The target was an acyl-CoA thioester hydrolase from Kurthia.

Target sequence: MLPAYIEDVQTWLADFYYFEDIKVRFCETDLFGHMNNTVPFIYFEQVRTAYMENSGLMAQELEPGVFGVPVMANLHCDYVQQAYYNDVLKVGVKIARIGRSSIDMHYVALKGQEIIFTGTSTVVQMNKNTGKSIAFNNEQLESLTGTVK

Starting minibinder: MSETVREAIERIIETMRRAASEQGYTATVLSIEQNDDDLFELVLALRSPSDVFTASFYILDKGDGVRVYVPVHAGEEGAKVAEAARELVAELNQ

Structure prediction before any mutation:
Amino acid sequence: MLPAYIEDVQTWLADFYYFEDIKVRFCETDLFGHMNNTVPFIYFEQVRTAYMENSGLMAQELEPGVFGVPVMANLHCDYVQQAYYNDVLKVGVKIARIGRSSIDMHYVALKGQEIIFTGTSTVVQMNKNTGKSIAFNNEQLESLTGTVK
Amino acid sequence: MSETVREAIERIIETMRRAASEQGYTATVLSIEQNDDDLFELVLALRSPSDVFTASFYILDKGDGVRVYVPVHAGEEGAKVAEAARELVAELNQ
């Protein structure tokens, strides 16, 4: 049983193109070798950070006097199967939806072809000084989508 | 939805169905959504007997025209369909 944000697993999985192999460490497991339920958020952060560096969404000056910062509005994990000490998971991240000042990101962790857990997050571009959201400019939209100008 | 955005959506669907068919793919509309006041999203699933991927068209309403963006990632089999999507976007943005 998969969460509601996965309407068609085949197309949903096909859109992931960025993955990192992450080996489950002993310190990330409980007494019986099961991965702790907070660990997926650490893996999401790892792949999200690397992905965002390549997508150009970072803390930056957008124009003189206007400094944008990416802010996590939420982070969510759905646990599908257990993961164990020494499992090697392929953890993927993608942009699932682009708004004018926010993006929804989806995550998947695979062991072989099996889904172990999934997740979502929302990142909002915020004005560092005013705390209000800032719309993505054309350069940012091109970078986020990989669209050639 | 403005007529400008509706026309862009219709043109994308027609063009992509034709381009996909030429490469053995079927293009199916998964969704058409308004993500913000001026930003619309059209998601197409591209399917063949051996492959599947999506093309997500983001359509920004500029009033007298549109600006379109298409994040699409395809393997070797779907590369020509993905390139057709990018070429269409370039034409729409002229």
């Amino acid at each position: 049983m998969l969460p509601a944000y996965i309407e068609d697993v085949q197309t949903w999985l096909a859109d992931f193109y960025y993955f990192e192999d992450i080996k489950v460490r002993f310190c990330e497991t409980d007494l019986f070798g099961h991965m702790n339920n907070t660990v997926p958020f650490i893996y999401f952060e790892q792949v999200r950070t690397a992905y965002m560096e390549n997508s150009g969404l970072m803390a930056q000056e957008l124009e003189p006097g206007v400094f944008g910062v990416p802010v996590m509005a939420n982070l969510h994990c759905d646990y599908v199967q257990q993961a164990y000490y020494n499992d090697v998971l392929k953890v993927g991240v993608k942009i699932a939806r682009i708004g004018r000042s926010s993006i929804d990101m989806h995550y998947v962790a695979l062991k072989g072809q099996e889904i172990i857990f999934t997740g979502t997050s929302t990142v909002v571009q915020m004005n560092k000084n005013t705390g209000k959201s800032i719309a993505f400019n054309n350069e940012q939209l091109e970078s986020l989508t990989g669209t050639v100008k | 939805m403005s007529e400008t955005v509706r026309e862009a959506i219709e043109r994308i669907i027609e063009t992509m169905r034709r381009a996909a068919s030429e490469q053995g793919y079927t293009a199916t509309v998964l969704s058409i959504e308004q993500n913000d006041d001026d930003l619309f999203e059209l998601v197409l699933a591209l399917r063949s007997p051996s492959d599947v991927f999506t093309a997500s068209f983001y359509i920004l309403d500029k009033g007298d025209g549109v600006r379109v963006y298409v994040p699409v990632h395809a393997g070797e089999e779907g590369a020509k369909v993905a390139e057709a999507a990018r070429e269409l976007v370039a034409e729409l943005n002229q």

Every structure and outcome here came from a model's predictions, with nothing measured by experiment.

## Design 1: Y58Q and R67K

What Y58Q and R67K did, basically, was sharply reduce predicted binding. In the starting binder, Y58 lay against target I98 and hydrogen-bonded to its backbone, while R67 formed a salt bridge with target E142. The variant could not be placed reliably. Lysine kept the charge, so I would suspect the lost ring, though the pair left that open.

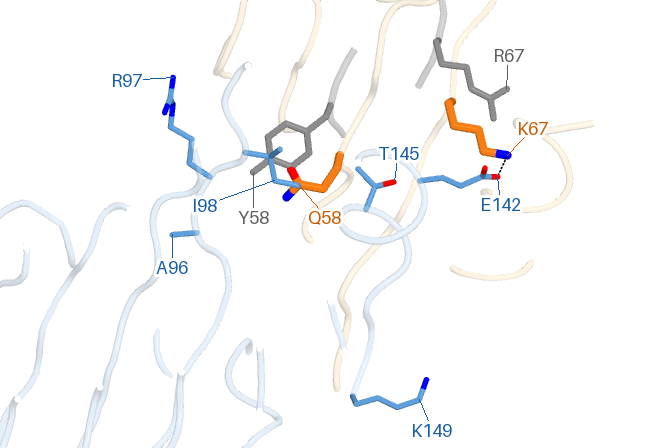
Y58Q and R67K near target I98 and E142, with old side chains gray, new ones orange and target residues blue. Each close-up shows one of several predicted models, with close polar atoms joined by dashes; the text follows the consensus of the predictions, so the two can differ.

## Design 2: L30G, N35F and T54N

Next came L30G, N35F and T54N, and predicted binding fell far below the starting design's, with no dependable pose. Binder L30 had rested on target T11, N35 had hydrogen-bonded to R97 and the I98 backbone, and T54 to D15. Phenylalanine cannot make asparagine's side-chain hydrogen bonds, but any of these substitutions could have been responsible.

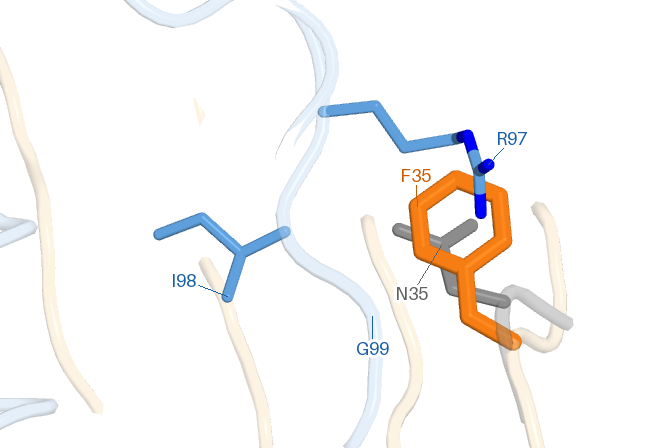
N35F beside target R97, I98 and G99.

## Design 3: E33D, L39K and V70T

E33D, L39K and V70T likely disfavored complex formation, and strongly: no convincing arrangement emerged. Binder E33 had only grazed target R97, and V70 had bonded to T147 through its backbone. L39 had packed against target G99 and R100, so lysine there may have brought like charges together.

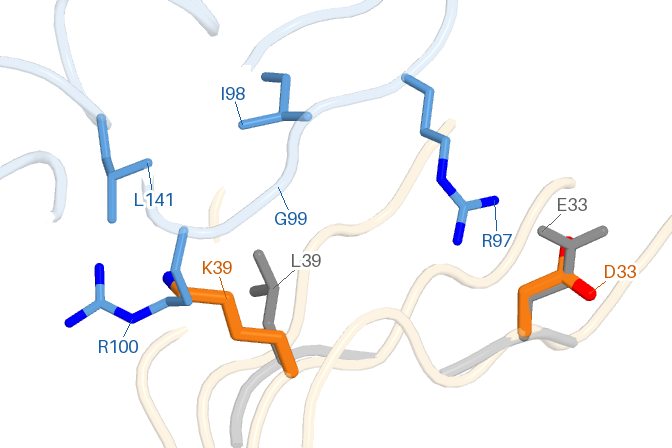
L39K and E33D, overlaid on the earlier pose, near target R97, G99 and R100.

## Design 4: Y58E

What Y58E did on its own was greatly weaken predicted binding, leaving the pose uncertain. A charged side chain replaced the binder's ring against target I98. Covering a nonpolar neighbor with a carboxylate is costly, which plausibly explained the loss.

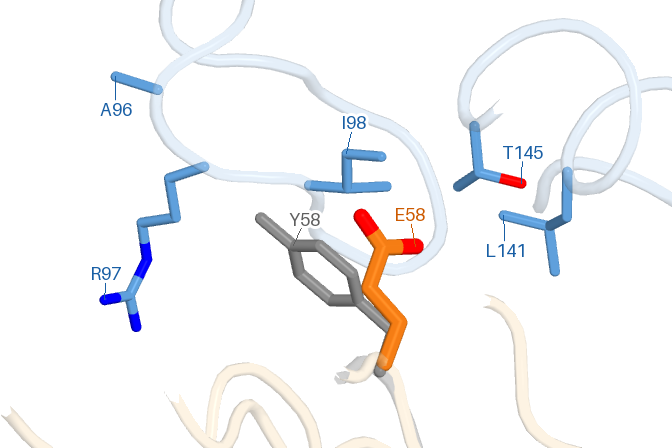
Y58E, overlaid on the earlier pose, near target I98, L141 and T145.

## Design 5: V68L

For the V68L variant, computed binding was weaker than the starting design's. Valine, on the binder's fourth strand, had brushed target T147, and leucine made no lasting contact. So small a change in contacts hardly explained the result.

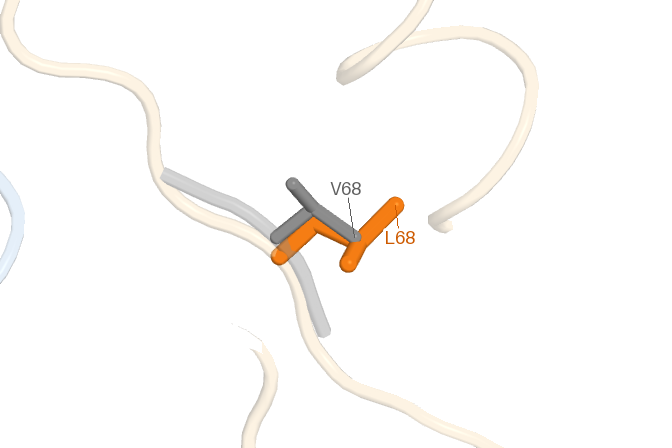
V68L, with no target residue near enough to draw.

## Design 6: L46F and K62E

L46F and K62E likely favored complex formation, and this design became the current lead. Binder position 46, on the second strand, made no persistent target contact with either side chain. Loop position 62 only skimmed target N138, before and after. The contacts did not account for the gain.

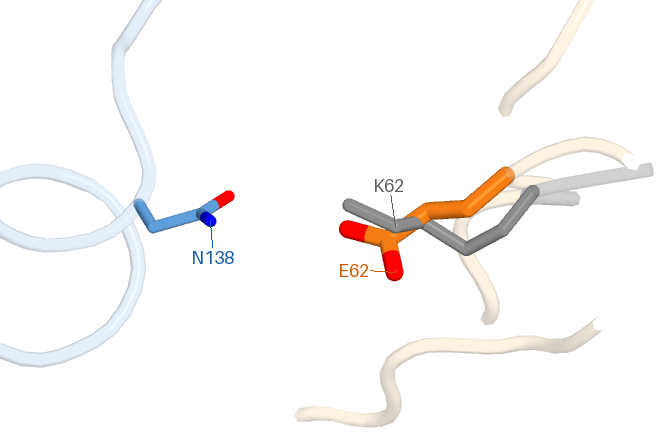
K62E beside target N138.

## Design 7: D36N and A45G

What D36N and A45G did was cut predicted binding far below the current lead's, with no trustworthy pose. Binder D36 had lain against target R100 and hydrogen-bonded to its backbone, while A45 had scarcely reached T11. Removing a negative charge beside arginine may have hurt, as may putting flexible glycine in a strand.

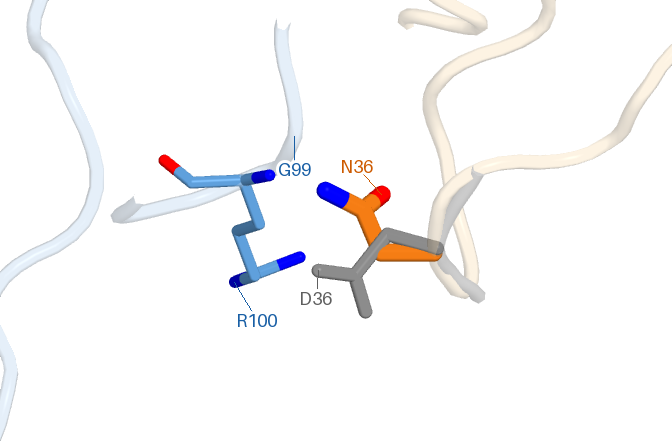
D36N beside target G99 and R100.

## Design 8: F40Y

With F40Y, predicted binding was on par with that of the current lead, which stayed in place. Neither ring at this position on the binder's second strand held a contact with the target, so the added hydroxyl apparently had little to offer.

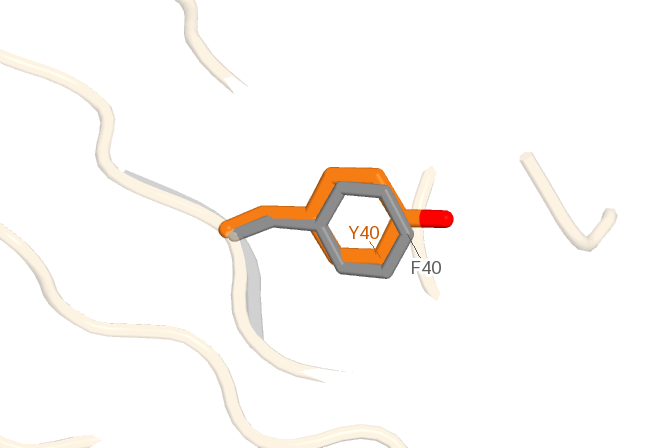
F40Y, with no target residue within drawing range.

## Design 9: R67H

R67H likely disfavored complex formation. In the current lead, binder R67 no longer showed its salt bridge and merely brushed target N138. Histidine just grazed E142, and binder D38 stopped packing on target R100. The long, positive side chain may have suited the nearby glutamate, though these faint contacts settled little.

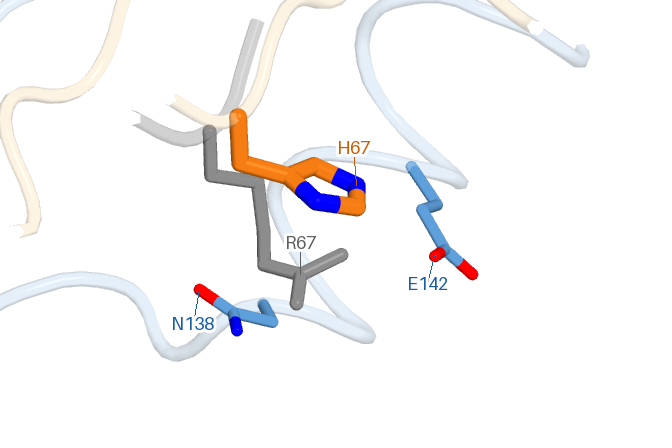
R67H near target N138 and E142.

## Design 10: T54Y and V89T

What T54Y and V89T did was lower predicted binding drastically, leaving no reliable placement. Binder T54 had fitted against target T11 and D15, hydrogen-bonding to the latter, whereas helical V89 had hardly touched T147. Tyrosine may have been too bulky against the target helix, but it was not tested alone.

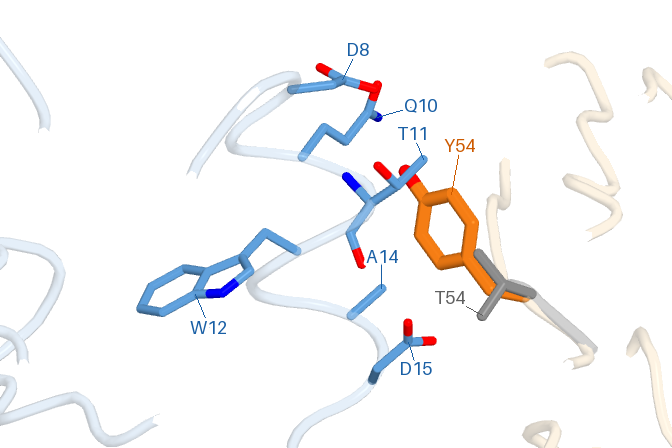
T54Y, overlaid on the earlier pose, near target T11, A14 and D15.

## Design 11: Q34E, A45V and P71M

The variant with Q34E, A45V and P71M had stronger predicted binding than the current lead and replaced it. Binder position 34 lost a glancing contact with target R97. V45 packed on target T11, which alanine had barely reached, and M71 extended proline's contact with T145 to I95 and V148.

Elsewhere, binder R47 and V52 gained contacts with T11, while D38, T54 and Y69 each gave up some packing. Fuller nonpolar coverage was a reasonable explanation, though no single substitution could claim the credit.

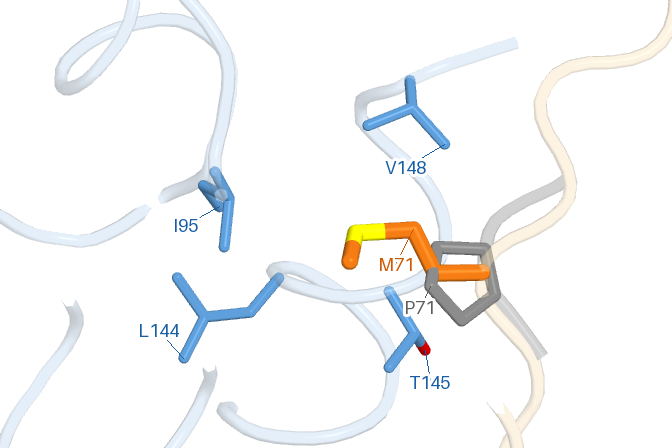
P71M among target I95, L144, T145 and V148.

## Design 12: E34Q, D38R and Y69R

E34Q, D38R and Y69R likely disfavored complex formation severely, and the pose became uncertain. Binder E34 had no stable contact to lose. D38, however, had formed a salt bridge with target R100, which arginine would be expected to repel. Y69 had covered target L141, E142 and T145 and hydrogen-bonded to N138, so losing its ring was another possible cause.

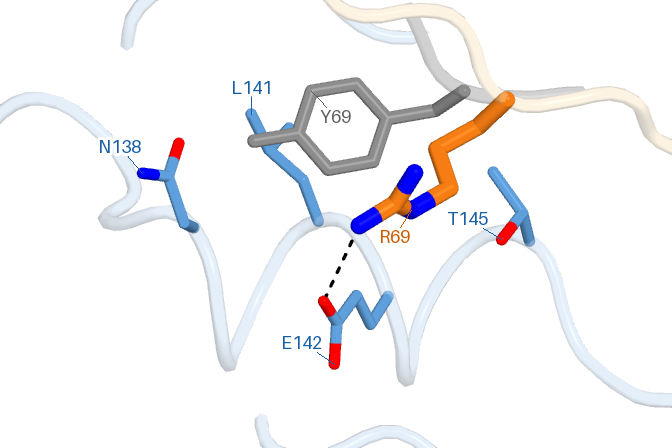
Y69R near target N138, L141, E142 and T145.

## Design 13: D38Y and H73Y

What D38Y and H73Y did was greatly reduce predicted binding. Binder Y38 lost the salt bridge to target R100 and found no replacement. In the loop at 73, tyrosine packed on target Y17 and hydrogen-bonded to it, but gave up histidine's packing and backbone bond with D15. Binder V52 also left T11. The new bond apparently could not offset the losses.

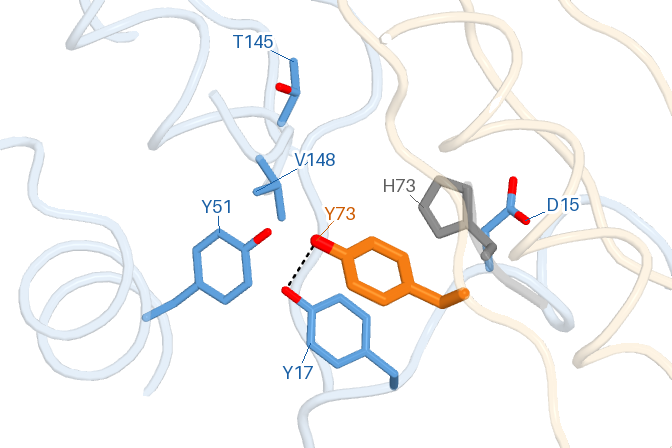
H73Y near target D15 and Y17.

## Design 14: E41D and H73F

For the E41D and H73F variant, modelled binding was weaker than the current lead's. The shorter binder D41 lost light contacts with target A96, R97 and I98. F73 kept Y17 but, like tyrosine, let go of D15. Binder T54 lost its backbone bond to D15 too, while Y69 and V70 engaged T147. Histidine may have fitted best at 73, though neither replacement came alone.

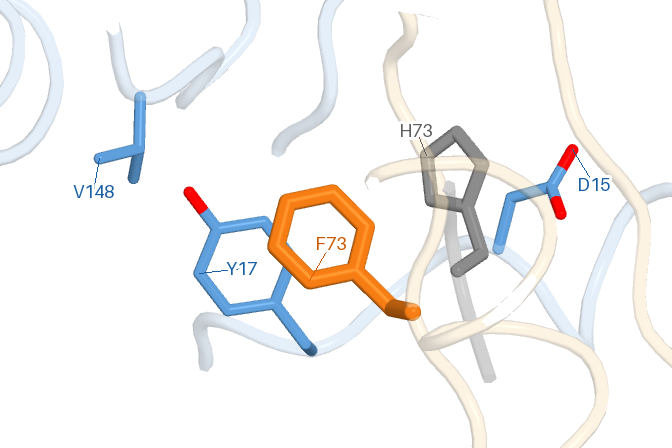
H73F near target D15, Y17 and V148.

## Design 15: Y58L, E62Q and Y69L

Y58L, E62Q and Y69L likely disfavored complex formation heavily, with no credible pose. Binder E62 had only skimmed target N138, but Y58 had covered I98 and T145, and Y69 the helix around L141. Leucine kept nonpolar character without a broad, flat face, suggesting that shape mattered at one or both sites.

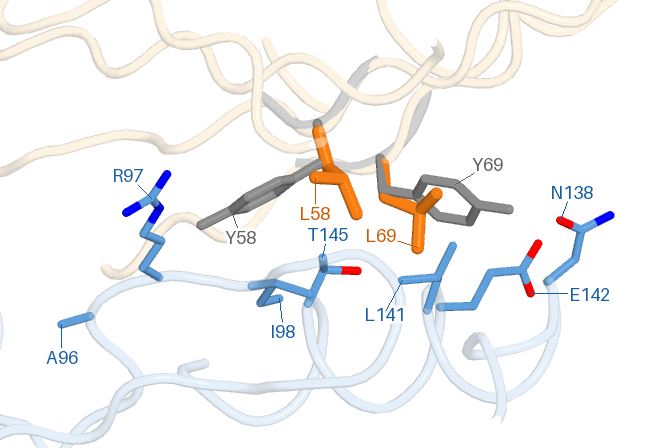
Y69L and Y58L, overlaid on the earlier pose, near target I98, L141 and T145.

## Design 16: S56H

What S56H did was boost predicted binding, making this the current lead. Serine, on the binder's third strand, had made no sustained contact. Histidine hydrogen-bonded to target D15, and its longer reach toward that carboxylate probably helped. Binder Y69 and V70 also engaged T147, and R47 switched its hydrogen bond from T11 to Q10. Meanwhile, V52 left T11, and T54 lost its backbone bond to D15.

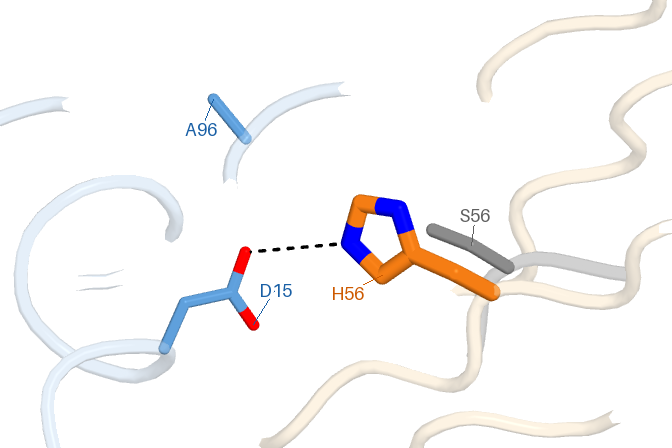
S56H near target D15 and A96.

## Design 17: D37E and Y58F

With D37E and Y58F, predicted binding roughly matched that of the current lead, which was retained. Binder position 37 still only grazed target R100. F58 lost the bond to the I98 backbone but kept its packing on I98 and T145. Binder D36 gained packing on G99, and N35 lost a bond to R97. Given the earlier substitutions at 58, the ring seemed more important than its hydroxyl.

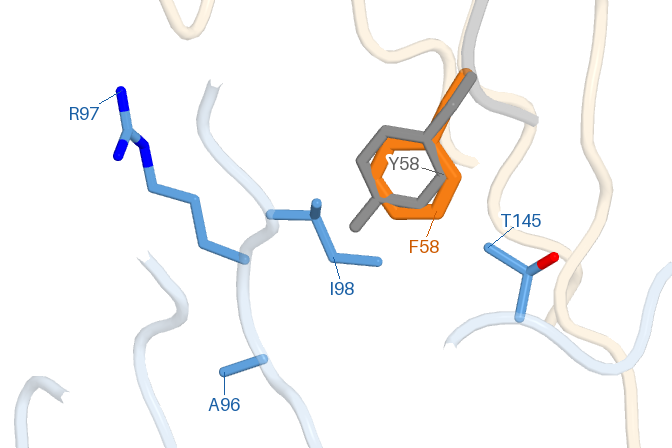
Y58F near target A96, R97, I98 and T145.

## Design 18: Y69F

Y69F likely left complex formation unaffected, and it was not carried forward. The binder's ring still covered target L141, E142, T145 and T147, and now packed on N138 instead of hydrogen-bonding to it. Binder E62 picked up a bond to N138, perhaps compensating. Here too, the hydroxyl looked dispensable.

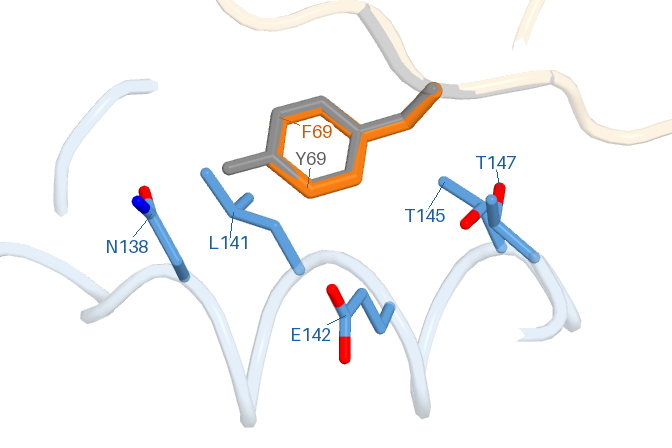
Y69F against target N138, L141, E142, T145 and T147.

## What the predictions favored

The best design overall was design 16, carrying Q34E, A45V, L46F, S56H, K62E and P71M. Its interface was confidently modelled, and its predicted binding was far stronger than the starting design's.

Final sequence: MSETVREAIERIIETMRRAASEQGYTATVLSIEENDDDLFELVLVFRSPSDVFTAHFYILDEGDGVRVYVMVHAGEEGAKVAEAARELVAELNQ

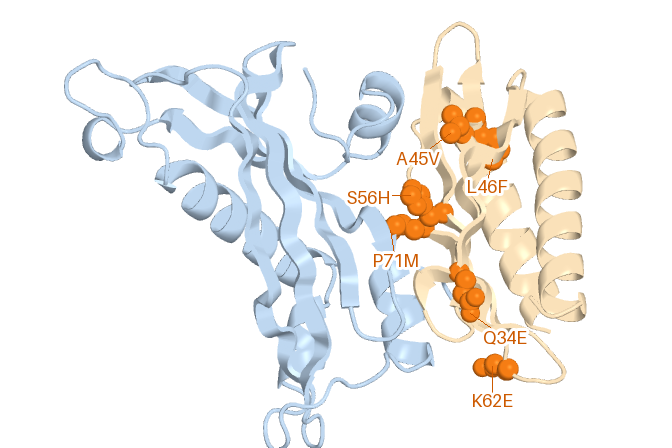
The final complex, with the target pale blue, the binder pale orange and side chains that differ from the start as orange spheres.

So what did this target want? The predictions favored aromatic rings at binder positions 58 and 69, covering target I98 and the helix from N138 to T145, with phenylalanine apparently serving as well as tyrosine. Nonpolar V45 and M71, which arrived together, added packing on target T11 and I95.

Around target D15, they favored hydrogen-bonding partners, namely the binder's compact T54 and, most clearly, H56, with H73 nearby against Y17. Binder R47 paired with target D8 and Q10. Along target R97 to R100, the favored arrangement was polar N35, acidic D36 and D38, and nonpolar L39 and L60.

The clearest things to avoid were a negative charge at binder position 58 and the substitutions V68L and R67H. More tentatively, since these came in combinations, the predictions argued against positive charge or lost acidity near target R100, bulk at binder position 54, larger rings at 73, and giving up the aromatic ring at 58 or 69.